Scientist: This site on RacP, a protein from Streptosporangiales, is a long, largely hydrophobic stretch of helices edged with charged and polar groups. A binder has to cover the greasy surface while finding partners for that rim.

The target is: MAGAGGRLAANVCGDRVLMALREARPAGLSTAQLVAATGMTLYQVRKGLLYIRETAAMANLEPLTWTRGDGWRLASDPAEWVAYTAAVCHQMLVRTRRLITSTAAPAVAARPDDEDAQTMLDLLTGVKAGLSQLAKGY

Our starting minibinder, 91 residues long, is: MDESFRELFSSESSIEGLKLFFSGMDALMERSSKRSGSGPSRKLFRLIASALADDYDEFKSLLALVLEAIRKGKIDPEAFRKDLLETLKES

Co-folded model of the target and the binder:
């Protein structure tokens, strides 16, 4: 069946995004540039990017990275993979800390008997503690 | 899962930290997906979970890829540990 806009399978979307990213190397592409290059909708491009991250990157040992300056790229060497993984982990730690102070802790203070608020704070505190303990490992 | 963590880290403290992190994130995502409850804390739960969900999914995928690369001899696990720990320490 010839593909119409929102009906392409995830692997087809992924393969088209992969072709565009490989052709652009060593440059990256913004999401808008991927839309233009593939002729797919924004939804289909995002579906393809997800497929790459979850399947094709592992199969090809080509991690998908995104930075504001470079857009989407297929990483070129193992040191880049390691650095990017560490950066994503750090971003989660920072966001977890921010969510505790901006949202979860105030919610518990406002409603001390709210089980959902307390659970939310407890879980975020555990996530933060886990990452902090990892960081102290040596 | 414990086997994978030991391939990534040698310190028991680091392995315990990683277990706590994954357990907490999995619980956060699971609790946020339940449809019961309609109070303000329920919507806040979903907001917090969604703020972290994409990064968590990406981190899991990246870690699996790093683990596979270590198993294939393409990444030195000590280099990975050093970069990760240094990055987290700066936060």
């Amino acid at each position: 069946m010839a593909g119409a806009g929102g009906r392409l399978a995830a692997n087809v979307c992924g393969d088209r995004v992969l072709m565009a990213l490989r052709e652009a190397r060593p440059a990256g592409l913004s999401t808008a540039q991927l839309v233009a290059a593939t002729g797919m909708t924004l939804y289909q491009v995002r579906k393809g990017l997800l497929y790459i991250r979850e399947t094709a990157a592992m199969a090809n040992l080509e991690p998908l990275t995104w930075t504001r300056g470079d857009g989407w790229r297929l990483a070129s060497d193992p040191a880049e993979w390691v650095a990017y993984t560490a950066a994503v982990c750090h971003q989660m730690l920072v966001r977890t800390r921010r969510l505790i102070t901006s949202t979860a802790a105030p919610a518990v203070a406002a409603r001390p008997d709210d089980e959902d608020a307390q659970t939310m704070l407890d879980l975020l505190t555990g996530v933060k503690a886990g990452l902090s303990q990892l960081a102290k490992g040596y | 899962m414990d086997e994978s963590f030991r391939e990534l880290f040698s310190s028991e403290s680091s392995i315990e930290g990683l277990k706590l992190f994954f357990s907490g994130m999995d619980a956060l995502m699971e609790r946020s997906s339940k449809r019961s409850g309609s109070g303000p804390s329920r919507k806040l739960f979903r907001l917090i979970a969604s703020a972290l969900a994409d990064d968590y999914d990406e981190f899991k995928s990246l870690l699996a890829l790093v683990l596979e690369a270590i198993r294939k001899g393409k990444i030195d696990p000590e280099a990975f540990r050093k970069d990760l720990l240094e990055t987290l320490k700066e936060s």

Colleague: Every structure and outcome here is computed, not measured. Each variant makes swaps in the binder and is compared with the working design, the best so far.

Scientist: How do E58W and F80L change affinity?

Colleague: They lower predicted affinity. Trp58 spreads onto target Leu64, Trp72 and Val88, but gives up the glutamate's hydrogen bond to target Tyr84. Leu80 keeps target Val82 and loses Thr85. Either loss could outweigh the added surface.

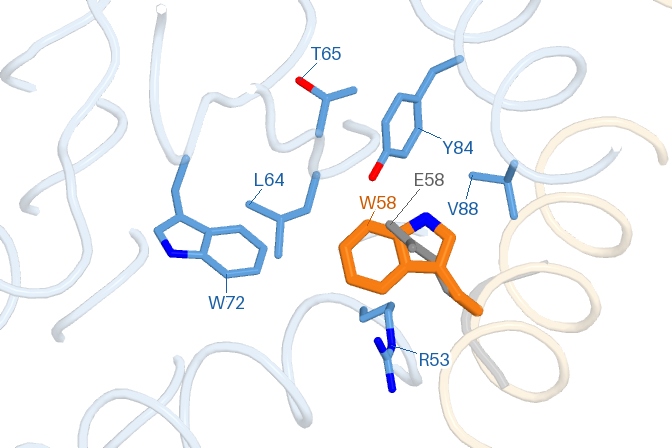
E58W near target Arg53, Trp72 and Tyr84, with the old side chain gray, the new one orange and target residues blue. Only one of the repeated predictions is pictured each time, with dashes for its possible hydrogen bonds; only those that persist from model to model count as bonds in the text.

Scientist: Is the F21L, G24N, F45L variant an improvement?

Colleague: No, it's predicted to be on par. Leu21 keeps target Val127 and Leu131 but lets go of Met92 and Gly130, while Leu45 retains only target Met120. Asn24 now rests against target Gly126 and Val127, perhaps compensating.

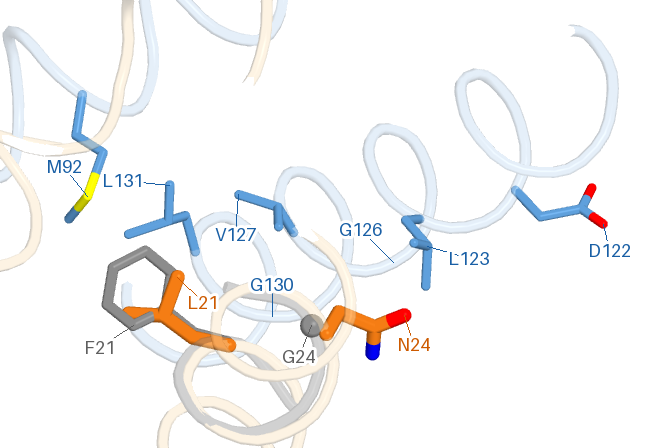
F21L and G24N near target Met92, Gly126, Val127 and Leu131.

Scientist: Were the binder to carry R31S and A64L, how would it fare?

Colleague: About the same, by prediction. Serine mostly gives up arginine's packing on target Thr119, and position 64 only grazes target Memt58 either way. Both look peripheral.

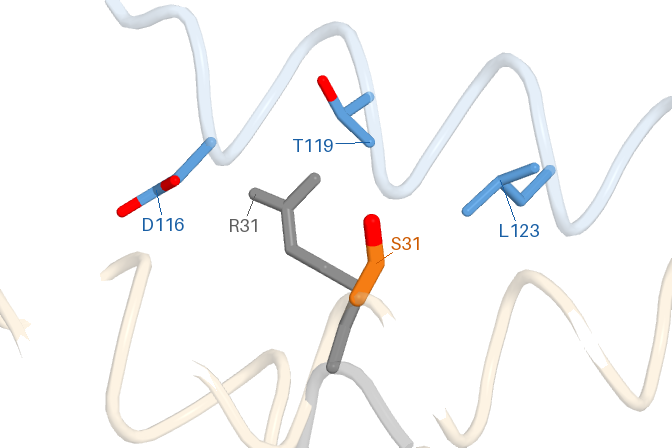
R31S near target Asp116, Thr119 and Leu123.

Scientist: Will F21L and L62G let it engage more strongly?

Colleague: No, about as strongly in the model. Leu21 still covers target Gly130 and Leu131, but glycine abandons nearly all of Leu62's packing on target Tyr84, Thr85 and Val88. The contacts don't explain that tolerance.

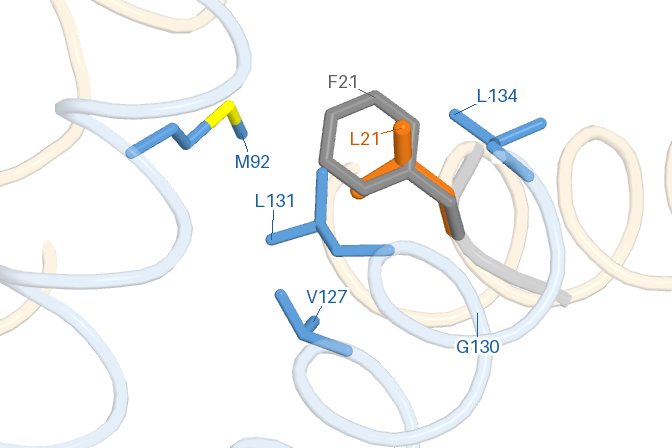
F21L near target Met92, Val127, Gly130 and Leu131.

Scientist: Briefly: L44Q, F59Y, L62Y and binding?

Colleague: They badly impair predicted binding. Tyr59 leaves target Thr85, Cys89 and Met92 for Val88 and a hydrogen bond to Gln91. Tyr62 shifts toward target Pro63 and the Trp81 backbone, and Gln44 adds a hydrogen bond to target Arg111. New polar bonds apparently can't repay the disturbed hydrophobic packing.

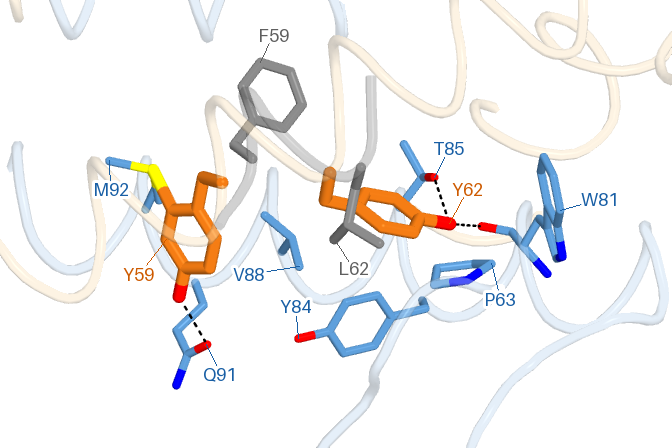
L62Y and F59Y near target Trp81, Tyr84, Gln91 and Met92.

Scientist: What is the impact of L18H, F80H and T87L?

Colleague: Computed binding strength falls sharply. His18 still meets target Leu134, but His80 trades target Thr85 for Ala79, and Leu87 leaves target Ala86 and His90 for Ala83. Binder Leu84 also loses target Cys89, suggesting that the binder's last helix sits differently.

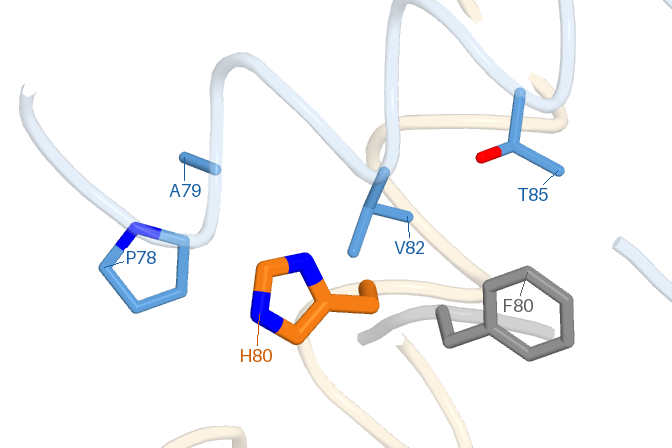
F80H near target Ala79, Val82 and Thr85.

Scientist: What do R31F and F45L do to affinity?

Colleague: Predicted affinity is unchanged. Phe31 extends from target Thr119 onto Asp116 and Leu123, while Leu45 withdraws from Asp116 and Thr119. One ring may cover what the other vacates.

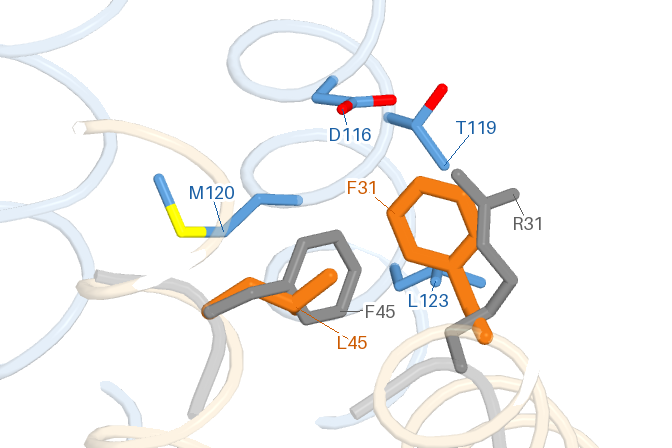
R31F and F45L near target Asp116, Thr119, Met120 and Leu123.

Scientist: Does the L20F, D57E, A64H variant beat the working design?

Colleague: No, the prediction puts them level. Leu20 lies on the flat patch of target Gly126, Ala129 and Gly130, which phenylalanine merely skims. Positions 57 and 64 contribute little contact before or after.

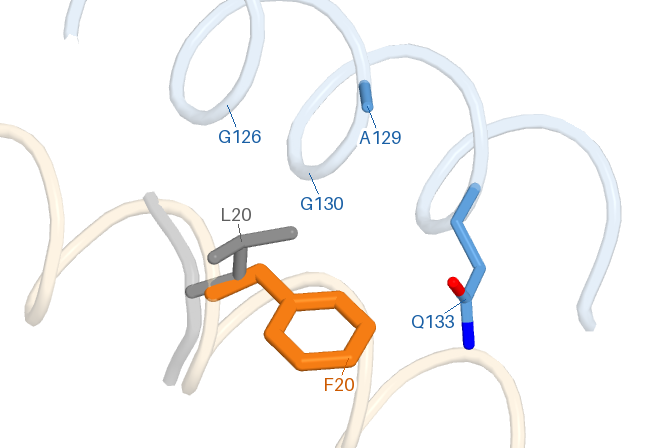
L20F near target Gly126, Ala129, Gly130 and Gln133.

Scientist: How would it fare with L28M and S91N?

Colleague: It's expected to match the working design. Met28 keeps target Leu123 and adds Leu124. Asn91 loses the terminal serine's contacts with target His90 and Arg97, so those seem dispensable.

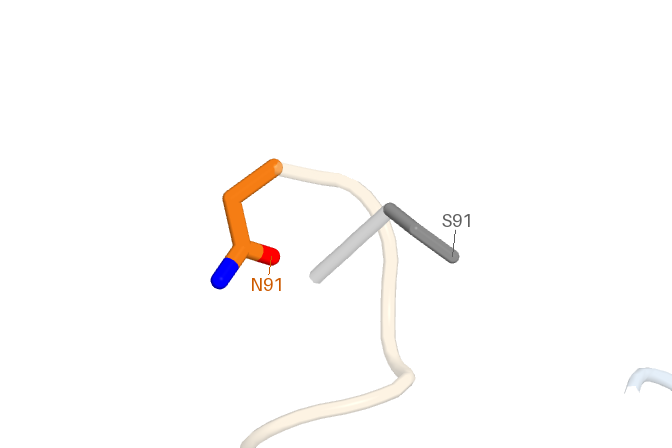
S91N, with the old binder laid onto the new pose and no target residue close enough to draw.

Scientist: Will G17E, L52V and E68G strengthen engagement?

Colleague: No, it's predicted to be far weaker, with no reliable placement on the target. Previously, Gly17 lay close to target Gly130 and Leu134, Leu52 packed on target Arg95 and Leu99, and Glu68 on target Met58. Glutamate may not fit where glycine did, but without a trustworthy structure that's conjecture.

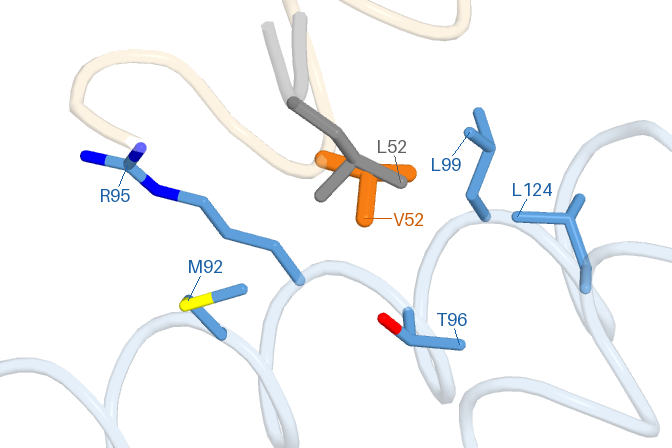
L52V with target Met92, Arg95, Leu99 and Leu124.

Scientist: And S14Q, L65F and L85A?

Colleague: They improve predicted binding, and all carry forward into the working design. Gln14's longer side chain adds a hydrogen bond to the backbone of target Leu134. Phe65 loses target Ala57 but sets a ring against Met58, Leu61, Pro63 and Trp81, a suitably hydrophobic cluster. Ala85 keeps target Ala135 and adds Tyr138. None can be credited alone.

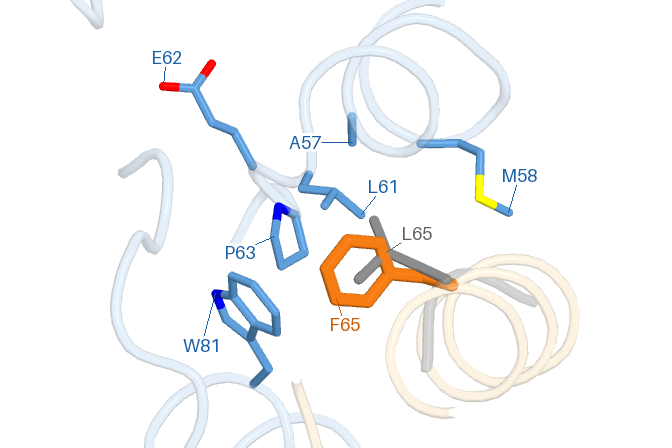
L65F near target Met58, Leu61, Pro63 and Trp81.

Scientist: What effect do L20V, F21K and D55Q have?

Colleague: Modelled binding strength drops steeply. Val20 loses steady contact, and Lys21 leaves target Met92, Gly130 and Leu131, a hydrophobic patch ill suited to a charge. Neutral Gln55 keeps the hydrogen bond to target Gln91 but forfeits the salt bridge to Arg95.

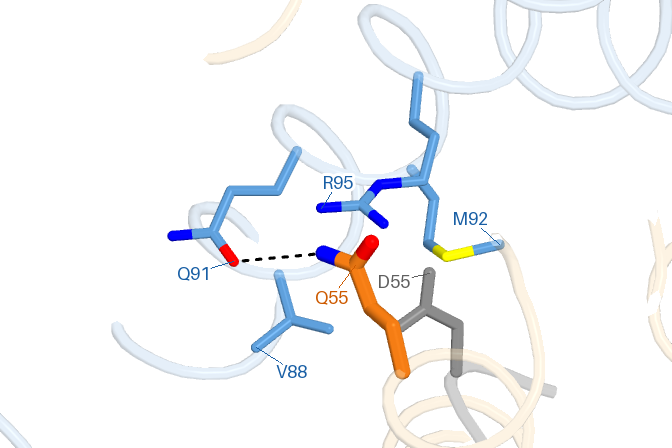
D55Q near target Gln91, Met92 and Arg95.

Scientist: How do L20F and F21R change affinity?

Colleague: They greatly lower predicted affinity. Phe20 makes no steady contact, and Arg21 moves off target Met92, Val127 and Leu131 toward Gln133 and Leu134. Binder Gln14 loses its backbone partner too. Since L20F and F21L were each tolerated earlier, charge at 21 is the likelier cause.

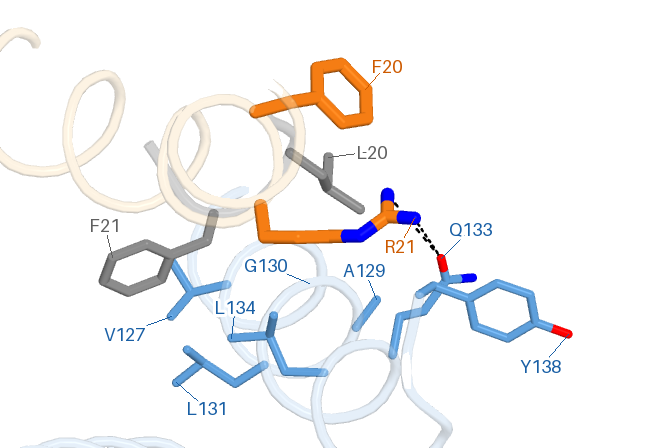
F21R and L20F near target Val127, Leu131, Gln133 and Leu134.

Scientist: Is the R31F, A51S variant an improvement?

Colleague: Yes, a predicted improvement, and both swaps join the working design. Phe31 packs on target Thr119 as arginine did, while Ser51 has less contact with target Leu99 than alanine had. Binder Met25 and Tyr56 newly reach target Met92, so the gain may be indirect. R31F brought no gain alongside F45L, and nothing isolates it here.

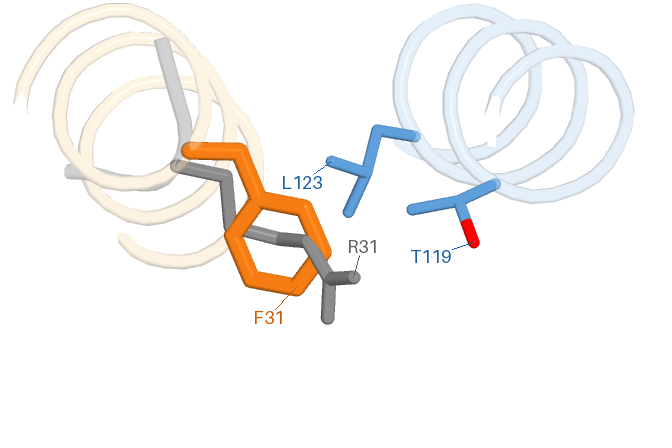
R31F near target Thr119 and Leu123.

Scientist: Were it to carry E78D and A85S, how would it compare?

Colleague: On par, the prediction says. The shorter Asp78 loses glutamate's hydrogen bond to target Tyr138, while Ser85 keeps alanine's packing and gains one to the target Ala135 backbone. These may cancel.

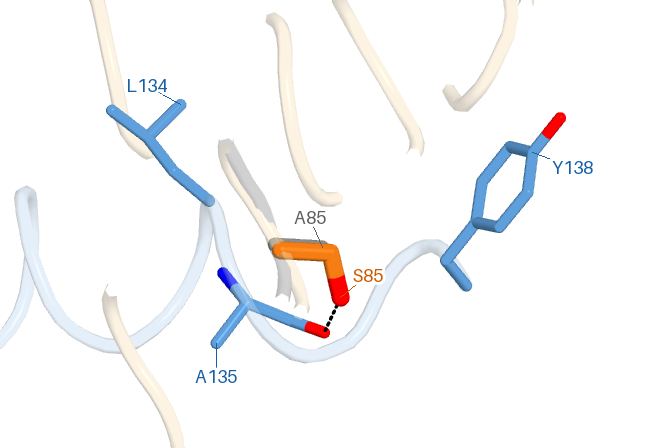
A85S near target Leu134, Ala135 and Tyr138.

Scientist: Will E90N and S91I make it engage more strongly?

Colleague: No, less strongly in the model. Asn90 loses a faint touch on target His90. Ser91 has no steady contact in the working design, whereas Ile91 packs on target His90, Leu93, Val94 and Arg97. Binder Leu20 and Ala27 lose some packing farther away, but the contacts give no clear explanation.

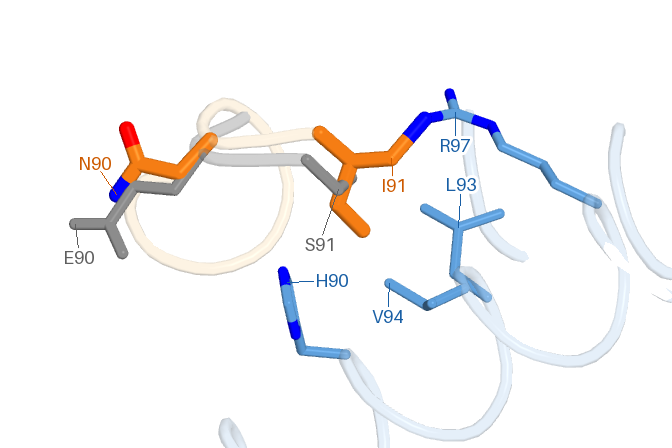
S91I and E90N near target His90, Leu93, Val94 and Arg97.

Scientist: Briefly: F45L, S61Y, L62M and binding?

Colleague: No predicted effect. Leu45 again keeps only target Met120. Tyr61 adds target Pro63 and a hydrogen bond to the Leu64 backbone, while Met62 trades target Thr85 and Val88 for Pro63 and Trp81. Gains and losses seem to balance.

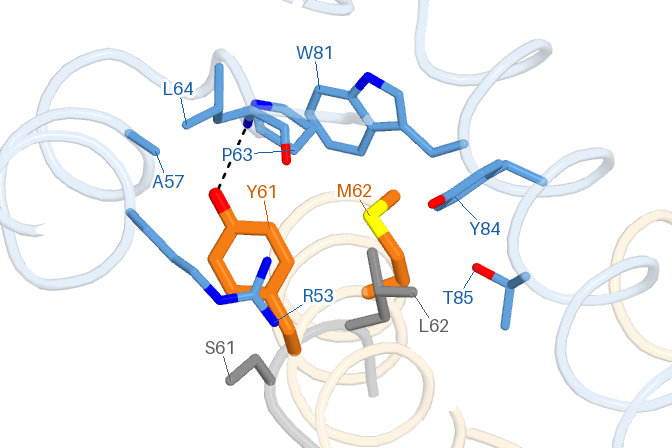
L62M and S61Y near target Arg53, Pro63, Trp81 and Tyr84.

Scientist: What is the impact of D55Y, E58S and F65Y?

Colleague: Expected binding strength decreases. Tyr55 still packs locally but loses the salt bridge to target Arg95 and the hydrogen bond to Gln91. Ser58 is too short for target Arg53 and Tyr84, and Tyr65 slips off target Leu61 and Trp81. Any of these could contribute.

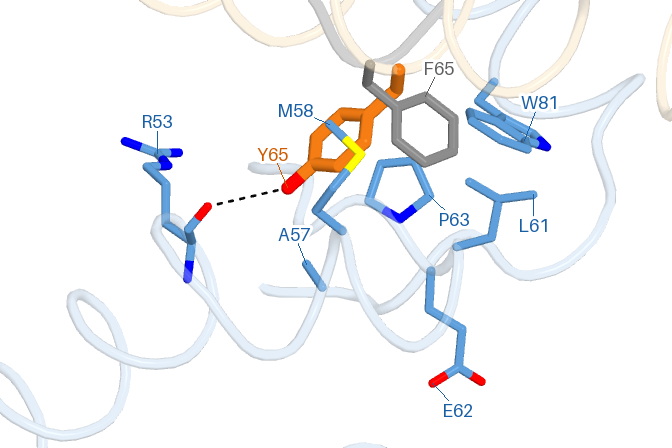
F65Y near target Ala57, Met58, Leu61 and Trp81.

Scientist: How do L52V and I75V affect affinity?

Colleague: They reduce predicted affinity. Val75 retains target Trp81 and Val82, whereas Val52 gives up target Leu99 for Arg95. Valine is shorter and less helix-friendly than leucine, so position 52 is the more plausible cause.

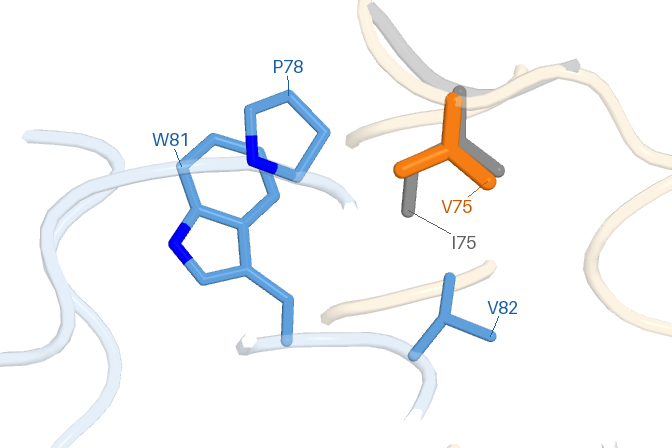
I75V near target Pro78, Trp81 and Val82.

Scientist: Which design comes out best overall?

Colleague: The one carrying S14Q, R31F, A51S, L65F and L85A. It has a confidently modelled interface and is predicted to bind better than the start.

Its sequence is: MDESFRELFSSESQIEGLKLFFSGMDALMEFSSKRSGSGPSRKLFRLIASSLADDYDEFKSLLAFVLEAIRKGKIDPEAFRKDLAETLKES

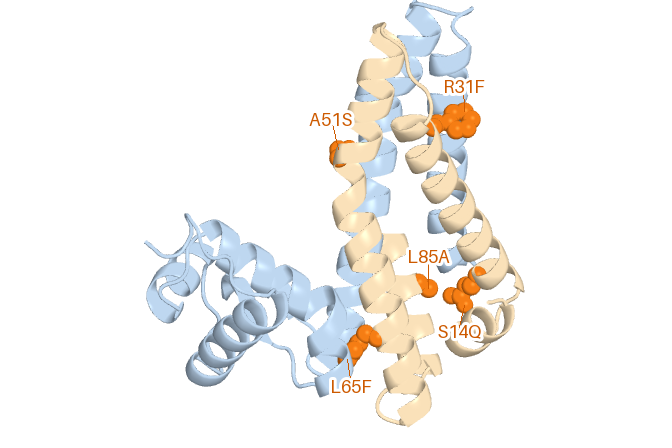
The whole final complex, with the target pale blue, the binder pale orange and side chains that differ from the start as orange spheres.

Scientist: So what does this target want from a binder?

Colleague: The predictions favor a hydrophobic core: binder Phe21, or leucine, over target Val127 and Leu131; Ile48 and Leu52 against target Leu99; Phe59 on target Cys89 and Met92; Phe65 beside target Trp81; and Phe80 on target Val82 and Thr85. At the rim, they favor binder Asp55 paired with target Arg95, Glu58 with target Tyr84, and Gln14 reaching the target Leu134 backbone. Binder positions 31, 45 and 64 look permissive.

Above all, they argue against positive charge at binder position 21. More tentatively, since the swaps came in groups, avoid crowding Gly17, shortening Leu52, replacing the acids at 55 and 58, or making the rings at 59, 65 and 80 more polar. Extra contacts alone don't guarantee a better prediction.